The target is a gene transfer agent family protein from Alphaproteobacteria.

Target sequence: MLLGDIIAHLDDEAVAAEALVQLDDLVLLGRVRDASSQAGVAPGAFAARAVRLFSDGAADEDWITMLGIMGQSAEPGLACLRRMVEFALRPPERSQTCEHGH

Starting nanobody, numbered sequentially along its chain: EVQLVESGGGLVQAGGSLRLFCAASGFTFDNITDAWLRQAPGKRREWVATIASLGKPFYADSVKDRFTISRDNAKNTVSLQMNSLKPEDTAIYFCARLEELEIGGETEYKTYWGQGTQVTVSS

Modelled complex:
């Protein structure tokens, strides 16, 4: 499956919701449910937004990392979704130095 | 000291072929992933091809069946064979290498970049 086909397919909220279930990862799904509830959207909408944001704005390092992980996976499409959703869920405060609009 | 150096860029007519090379030095890692990206004038840099640690290649839709990524682990080089070139392939081409790091029990990733090599495809 080509990366571009995966991204275009997951842009649909219903498709993204089904793919979240197919990951069979209850911890991740719980994190998605919590984040989507706080954002006032359904989990599928959250996932589809995560895919679009990754596609539009992810750094080149994030792209290369995701593709490296997909290359080791038996199900590259699900590995792609997992990585994009995990990226959207990362806490912002991992930096040693914090730059913010003080 | 880790370095990536691209070579093989140049001017070629549409329909022609060109082979890019990326020479890596200073690396001793297992589980490496290599990639080619390109940046055309006025556009953001875009991914072209990746070769994963086990040798599985991935391609952008725009270059599938025309470009071939390969890696020679003994020579520590990555290459991109570009066939059936189009003017739309005109760009600066960058090679990149992903290093997987484990820091404090977490997997972290670091990407190294070459300086880029210009490819120009004339009509």
């Amino acid at each position: 499956m080509l990366l571009g086909d995966i991204i275009a397919h997951l842009d649909d909220e219903a498709v993204a919701a089904e793919a979240l279930v197919q990951l069979d990862d209850l911890v991740l799904l719980g994190r998605v449910r919590d984040a989507s509830s706080q954002a006032g959207v359904a989990p599928g909408a959250f996932a589809a937004r995560a895919v679009r944001l990754f596609s539009d704005g992810a750094a080149d390092e994030d792209w290369i990392t995701m593709l490296g992980i997909m290359g080791q996976s038996a199900e590259p499409g699900l590995a792609c979704l997992r990585r994009m959703v995990e990226f959207a869920l990362r806490p912002p405060e991992r930096s040693q130095t914090c730059e913010h609009g003080h | 000291e880790v370095q990536l150096v691209e070579s093989g860029g140049g001017l070629v007519q549409a329909g022609g072929s060109l082979r890019l090379f990326c020479a890596a030095s200073g690396f001793t890692f297992d589980n490496i992933t290599d990639a080619w990206l390109r940046q055309a004038p006025g556009k953001r840099r875009e991914w072209v091809a990746t070769i994963a640690s086990l040798g599985k290649p991935f391609y952008a839709d725009s270059v599938k069946d025309r470009f071939t990524i390969s890696r020679d682990n003994a020579k520590n080089t990555v290459s991109l064979q570009m066939n059936s070139l189009k003017p739309e392939d005109t760009a600066i081409y960058f090679c990149a290498r992903l290093e997987e790091l484990e820091i404090g029990g977490e997997t972290e990733y670091k990407t190294y970049w070459g300086q880029g090599t210009q490819v120009t495809v004339s009509s």

All structures and binding effects here, however plausible, are computed predictions and have not been measured.

## Round 1: Glu108Arg

Problem: Glu108, in the binder's CDR3, makes no stable contact with the target. What does reversing its charge with Glu108Arg do?

Solution: Predicted binding is weaker. The variant cannot be placed reliably on the target, so contacts offer no explanation.

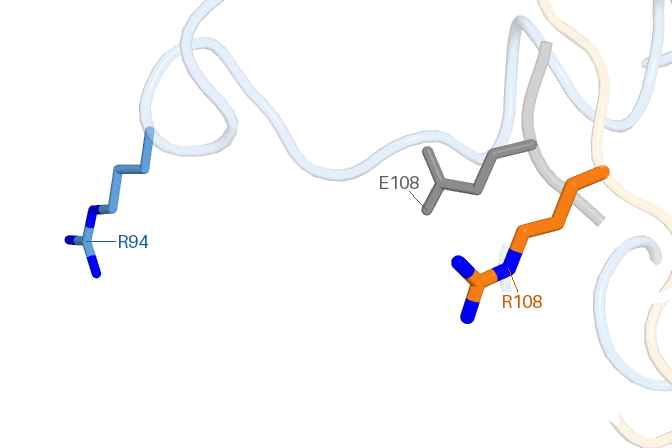
Glu108Arg with target Arg94, showing the old side chain in gray, the new in orange and the target in blue. Each close-up shows one of several predicted models, with close polar atoms joined by dashes; the text counts only contacts that most of the models share.

## Round 2: Tyr109Ile

Problem: CDR3 Tyr109 rests against target Thr65. How does Tyr109Ile fare?

Solution: It weakens predicted binding and leaves the complex's geometry uncertain. A short, branched side chain may not cover Thr65 as the ring does.

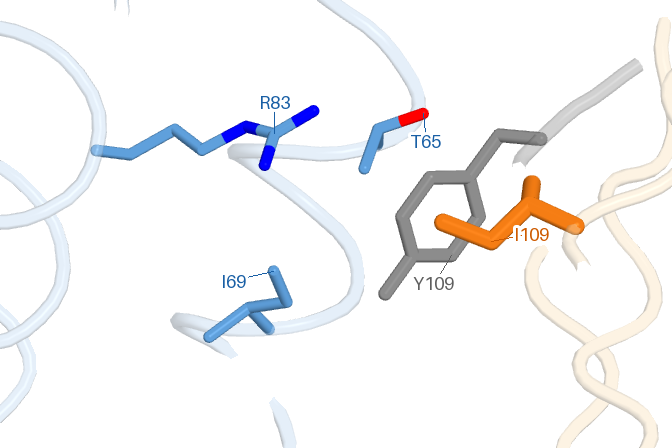
Tyr109Ile with target Thr65, Ile69 and Arg83.

## Round 3: Leu98Phe

Problem: CDR3 Leu98 sits against Ile64 and Thr65 on a target helix. What follows from Leu98Phe?

Solution: Predicted binding is far weaker, and no dependable arrangement emerges. The rigid ring is probably too bulky for the space leucine fills.

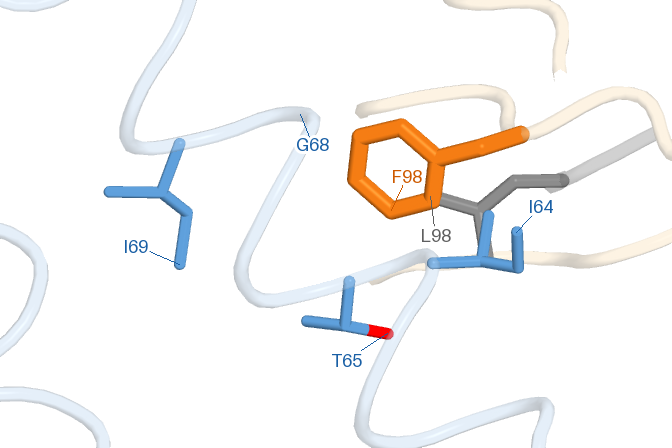
Leu98Phe with target Ile64, Thr65, Gly68 and Ile69.

## Round 4: Ala96Ile

Problem: Ala96, at the base of CDR3, only grazes target Ile64. What does Ala96Ile do?

Solution: The variant is predicted to bind far more weakly. Its contacts are unresolved, but there may be little room here beyond a methyl group.

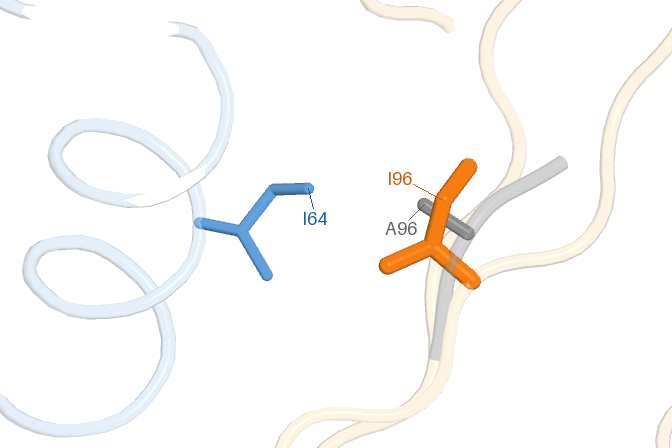
Ala96Ile with target Ile64.

## Round 5: Thr111Tyr

Problem: CDR3 Thr111 lies against target Glu61. How does Thr111Tyr compare?

Solution: Predicted binding is stronger, and the replacement enters the parent sequence, the best design so far. Tyr111 keeps the Glu61 contact and adds a hydrogen bond to target Thr65. The ring probably helps by carrying a hydroxyl farther than threonine can.

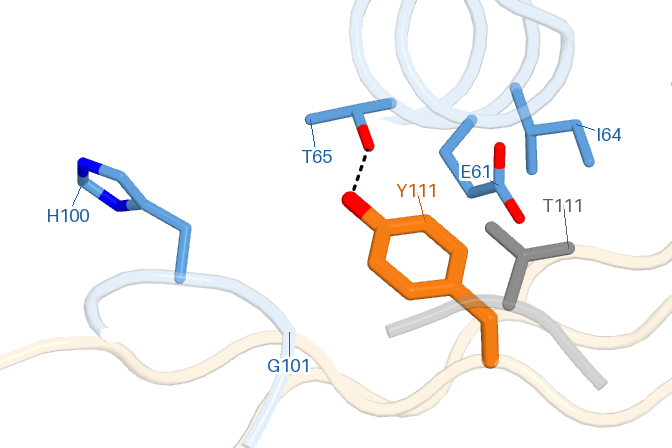
Thr111Tyr with target Glu61, Ile64 and Thr65.

## Round 6: Tyr111Arg

Problem: Binder Tyr111 now spans target Glu61 and Thr65. What happens with Tyr111Arg?

Solution: Predicted binding becomes far weaker, with no trustworthy placement. Arginine could in principle pair with Glu61, but a flexible, charged chain seems a poor substitute for the ring and its hydroxyl.

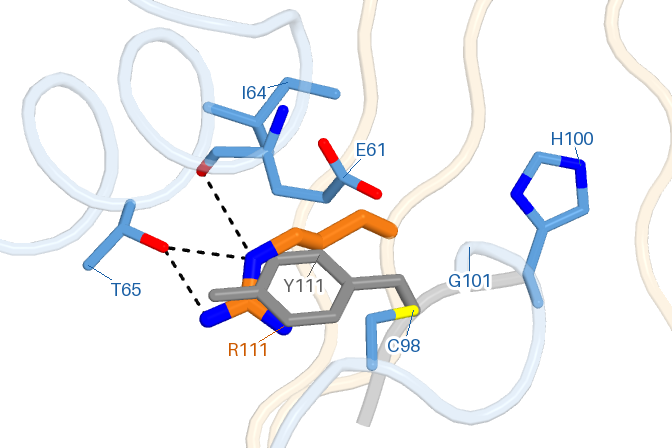
Tyr111Arg with target Glu61, Ile64 and Thr65.

## Round 7: Leu98Phe

Problem: Binder Leu98 still touches target Ile64 and Thr65. What does Leu98Phe do with Tyr111 in the parent sequence?

Solution: Again predicted binding is far weaker and the complex is poorly defined. Crowding is a plausible cause in both backgrounds.

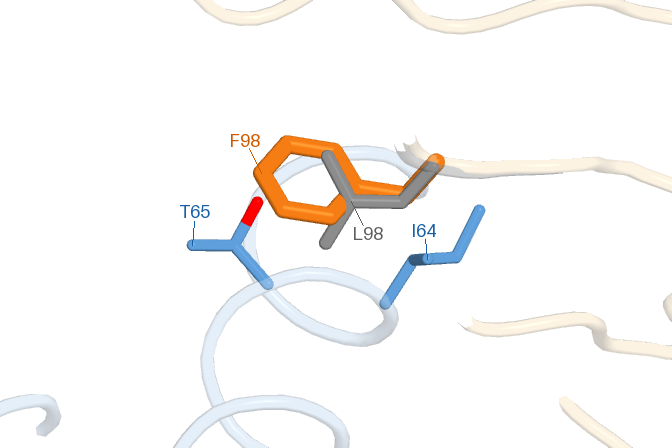
Leu98Phe laid onto the earlier design's pose, with target Ile64 and Thr65.

## Round 8: Glu100Gln

Problem: CDR3 Glu100 brushes target Gln72. What is the effect of Glu100Gln?

Solution: It strengthens predicted binding and is carried forward. Gln100 makes only light contact with target Gly68, Ile69 and Gln72. A neutral amide may suit this uncharged patch better than a carboxylate, though such faint contacts do not settle the reason.

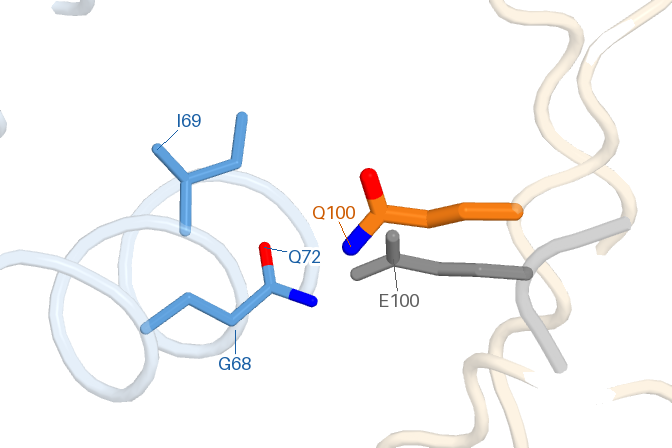
Glu100Gln with target Gly68, Ile69 and Gln72.

## Round 9: Phe58Tyr

Problem: CDR2 Phe58 nestles against target Leu67, Met70 and Gly71. How does Phe58Tyr fare?

Solution: Predicted binding is weaker. Tyr58 keeps those contacts and reaches target Met1, while binder Trp113 loses its packing against target Glu61. The added hydroxyl may be costly in a largely nonpolar patch.

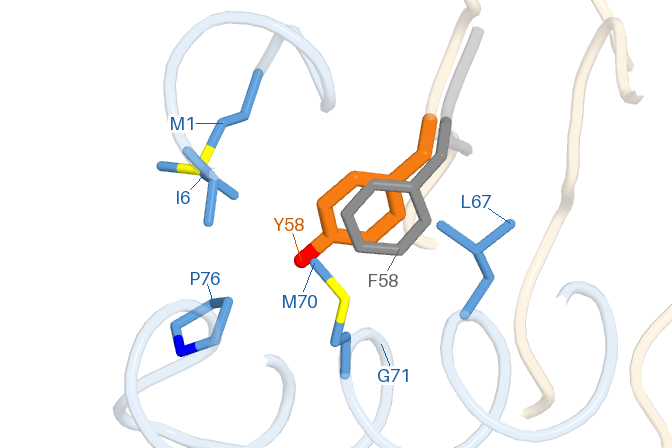
Phe58Tyr with target Met1, Ile6, Leu67, Met70 and Gly71.

## Round 10: Tyr59Leu

Problem: CDR2 Tyr59 has a glancing contact with target Leu3. What does Tyr59Leu change?

Solution: Predicted binding is about the same, and the parent sequence keeps tyrosine. Leu59 has no lasting target contact, suggesting that this side chain contributes little.

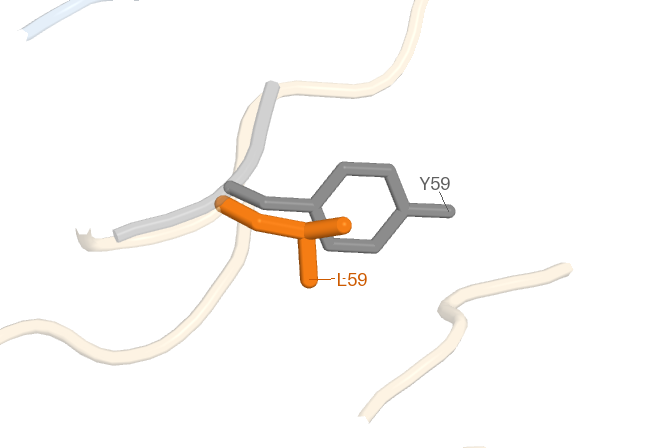
Tyr59Leu, with no target residue close enough to be drawn.

## Round 11: Pro57Ile

Problem: CDR2 Pro57 has no consistent contact with the target. What follows from Pro57Ile?

Solution: Stronger predicted binding puts Ile57 into the parent sequence. Its backbone hydrogen-bonds to that of target Met1, and binder Lys56 gains a hydrogen bond to the backbone of target Ser73. Proline restricts the main chain and lacks an amide hydrogen, so removing it may matter more than adding isoleucine's side chain.

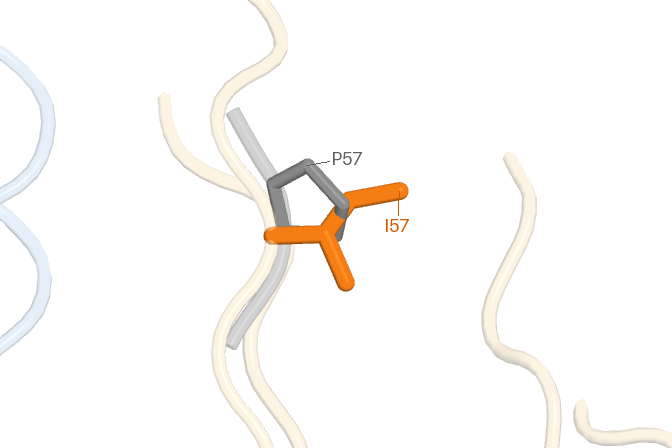
Pro57Ile, with no target residue near enough to be shown.

## Round 12: Thr50Glu

Problem: CDR2 Thr50 lies against target Leu67. How does Thr50Glu compare?

Solution: Predicted binding weakens, although Glu50 touches target Ile64 and Leu67 and hydrogen-bonds to the backbone of Gly68. Fitting a longer, charged side chain against this hydrophobic surface probably costs more than the contacts return.

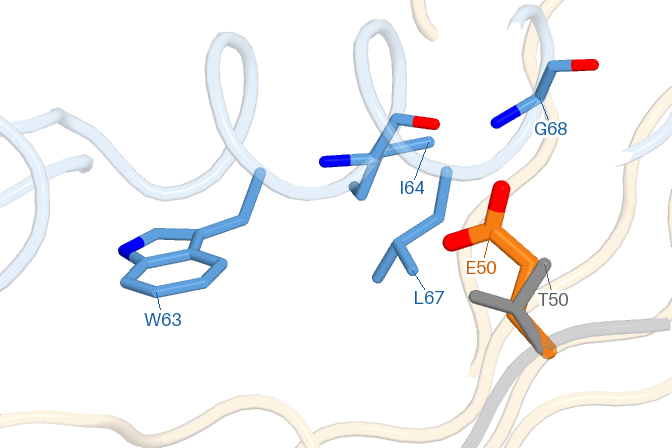
Thr50Glu with target Trp63, Ile64, Leu67 and Gly68.

## Round 13: Leu54Lys

Problem: CDR2 Leu54 skims target Gly71 and Gln72. What does Leu54Lys do?

Solution: It leaves predicted binding essentially unchanged and is not kept. Lys54 makes the same light contacts, so this position probably lies at the rim, where a charge can stay in water.

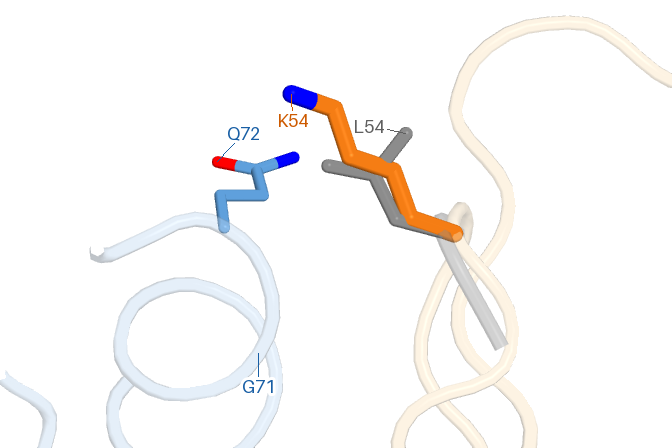
Leu54Lys with target Gly71 and Gln72.

## Round 14: Thr50Met

Problem: Binder Thr50 contacts target Leu67. What happens with Thr50Met?

Solution: Predicted binding is weaker. Met50 reaches target Trp63, Ile64 and Leu67, and binder Leu54 settles against target Gln72. However, binder Leu37 loses target Ile64, and the hydrogen bonds from binder Asn31 and Lys56 to target Gln72 and Ser73 disappear. Together with the glutamate result, this suggests that long side chains fit poorly here, charged or not.

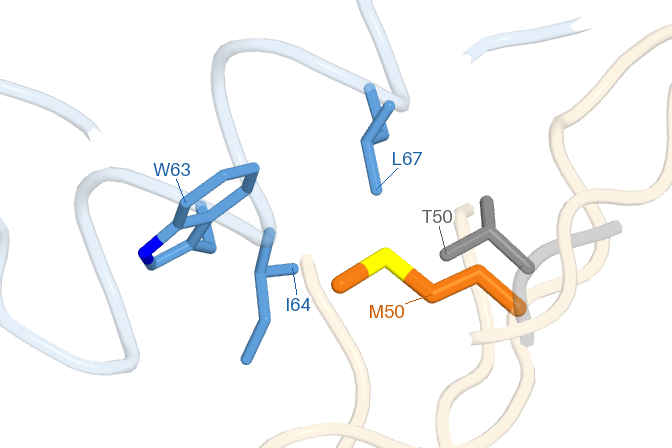
Thr50Met with target Trp63, Ile64 and Leu67.

## Round 15: Tyr111Glu

Problem: Binder Tyr111 rests on target Glu61 and hydrogen-bonds to Thr65. How does Tyr111Glu fare?

Solution: Far weaker binding is predicted. Glu111 still touches Glu61, placing like charges together, and the Thr65 bond is gone. Binder Asn31 and Tyr59 also lose hydrogen bonds to target Gln72 and Leu3, and binder Phe58 loses target Ile6. Repulsion likely compounds the loss of the ring.

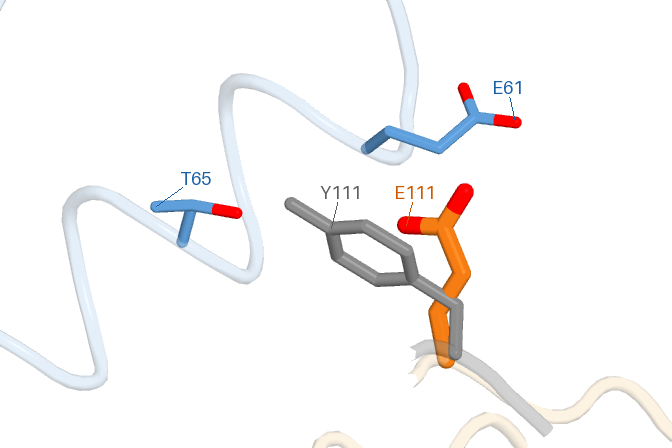
Tyr111Glu with target Glu61 and Thr65.

## Round 16: Tyr111Lys

Problem: In the parent sequence, Tyr111 still engages target Glu61 and Thr65. What does Tyr111Lys do?

Solution: Predicted binding is far weaker, and the variant's position on the target is uncertain. Since both charges fare badly, tyrosine's shape and hydrogen bond probably matter more than charge pairing with Glu61.

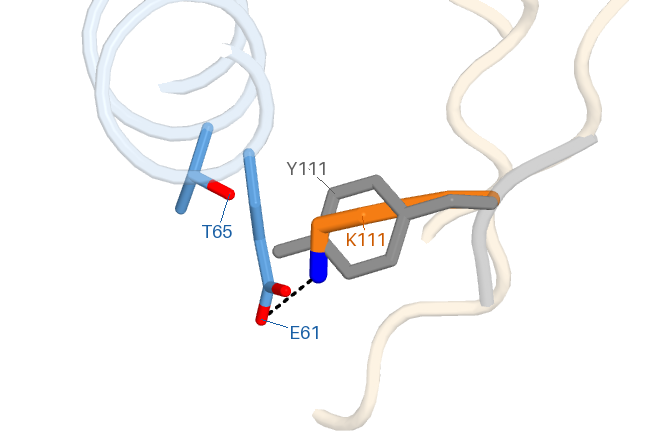
Tyr111Lys with target Glu61 and Thr65.

## What this target wants

The best design carries Pro57Ile + Glu100Gln + Thr111Tyr. Its predicted binding is far stronger than the starting nanobody's, and its interface is modelled with confidence.

Final sequence: EVQLVESGGGLVQAGGSLRLFCAASGFTFDNITDAWLRQAPGKRREWVATIASLGKIFYADSVKDRFTISRDNAKNTVSLQMNSLKPEDTAIYFCARLEQLEIGGETEYKYYWGQGTQVTVSS

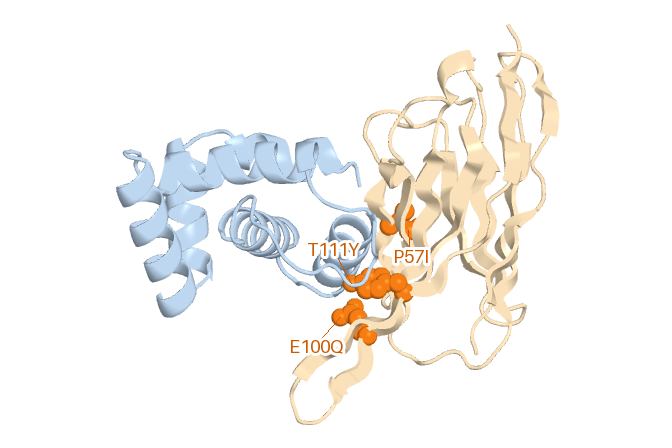
The final complex, with the target in pale blue, the binder in pale orange and side chains that differ from the start as orange spheres.

The predictions favor a close, mostly nonpolar fit along the target helix bearing Ile64, Leu67 and Met70, supplied by binder Leu37, Trp47, Thr50, Phe58, Leu98 and Trp113. Polar contacts flank this core. Binder Arg45 forms a salt bridge with target Asp60, while binder Asn31, Ser53 and Gln100 hydrogen-bond to target Gln72 in the final model.

They also favor tyrosines at binder positions 109 and 111 against target Thr65, a neutral amide at 100, and a CDR2 backbone free to bond with target Met1 and Leu3 through positions 57 and 59. The side chains at 54 and 59 appear more tolerant, though each is replaced only once.

In the binder, the predictions argue against extra bulk at 50, 96 and 98, a hydroxyl on Phe58, proline at 57, arginine at 108 and either charge at 111. Added contacts alone do not ensure stronger predicted binding.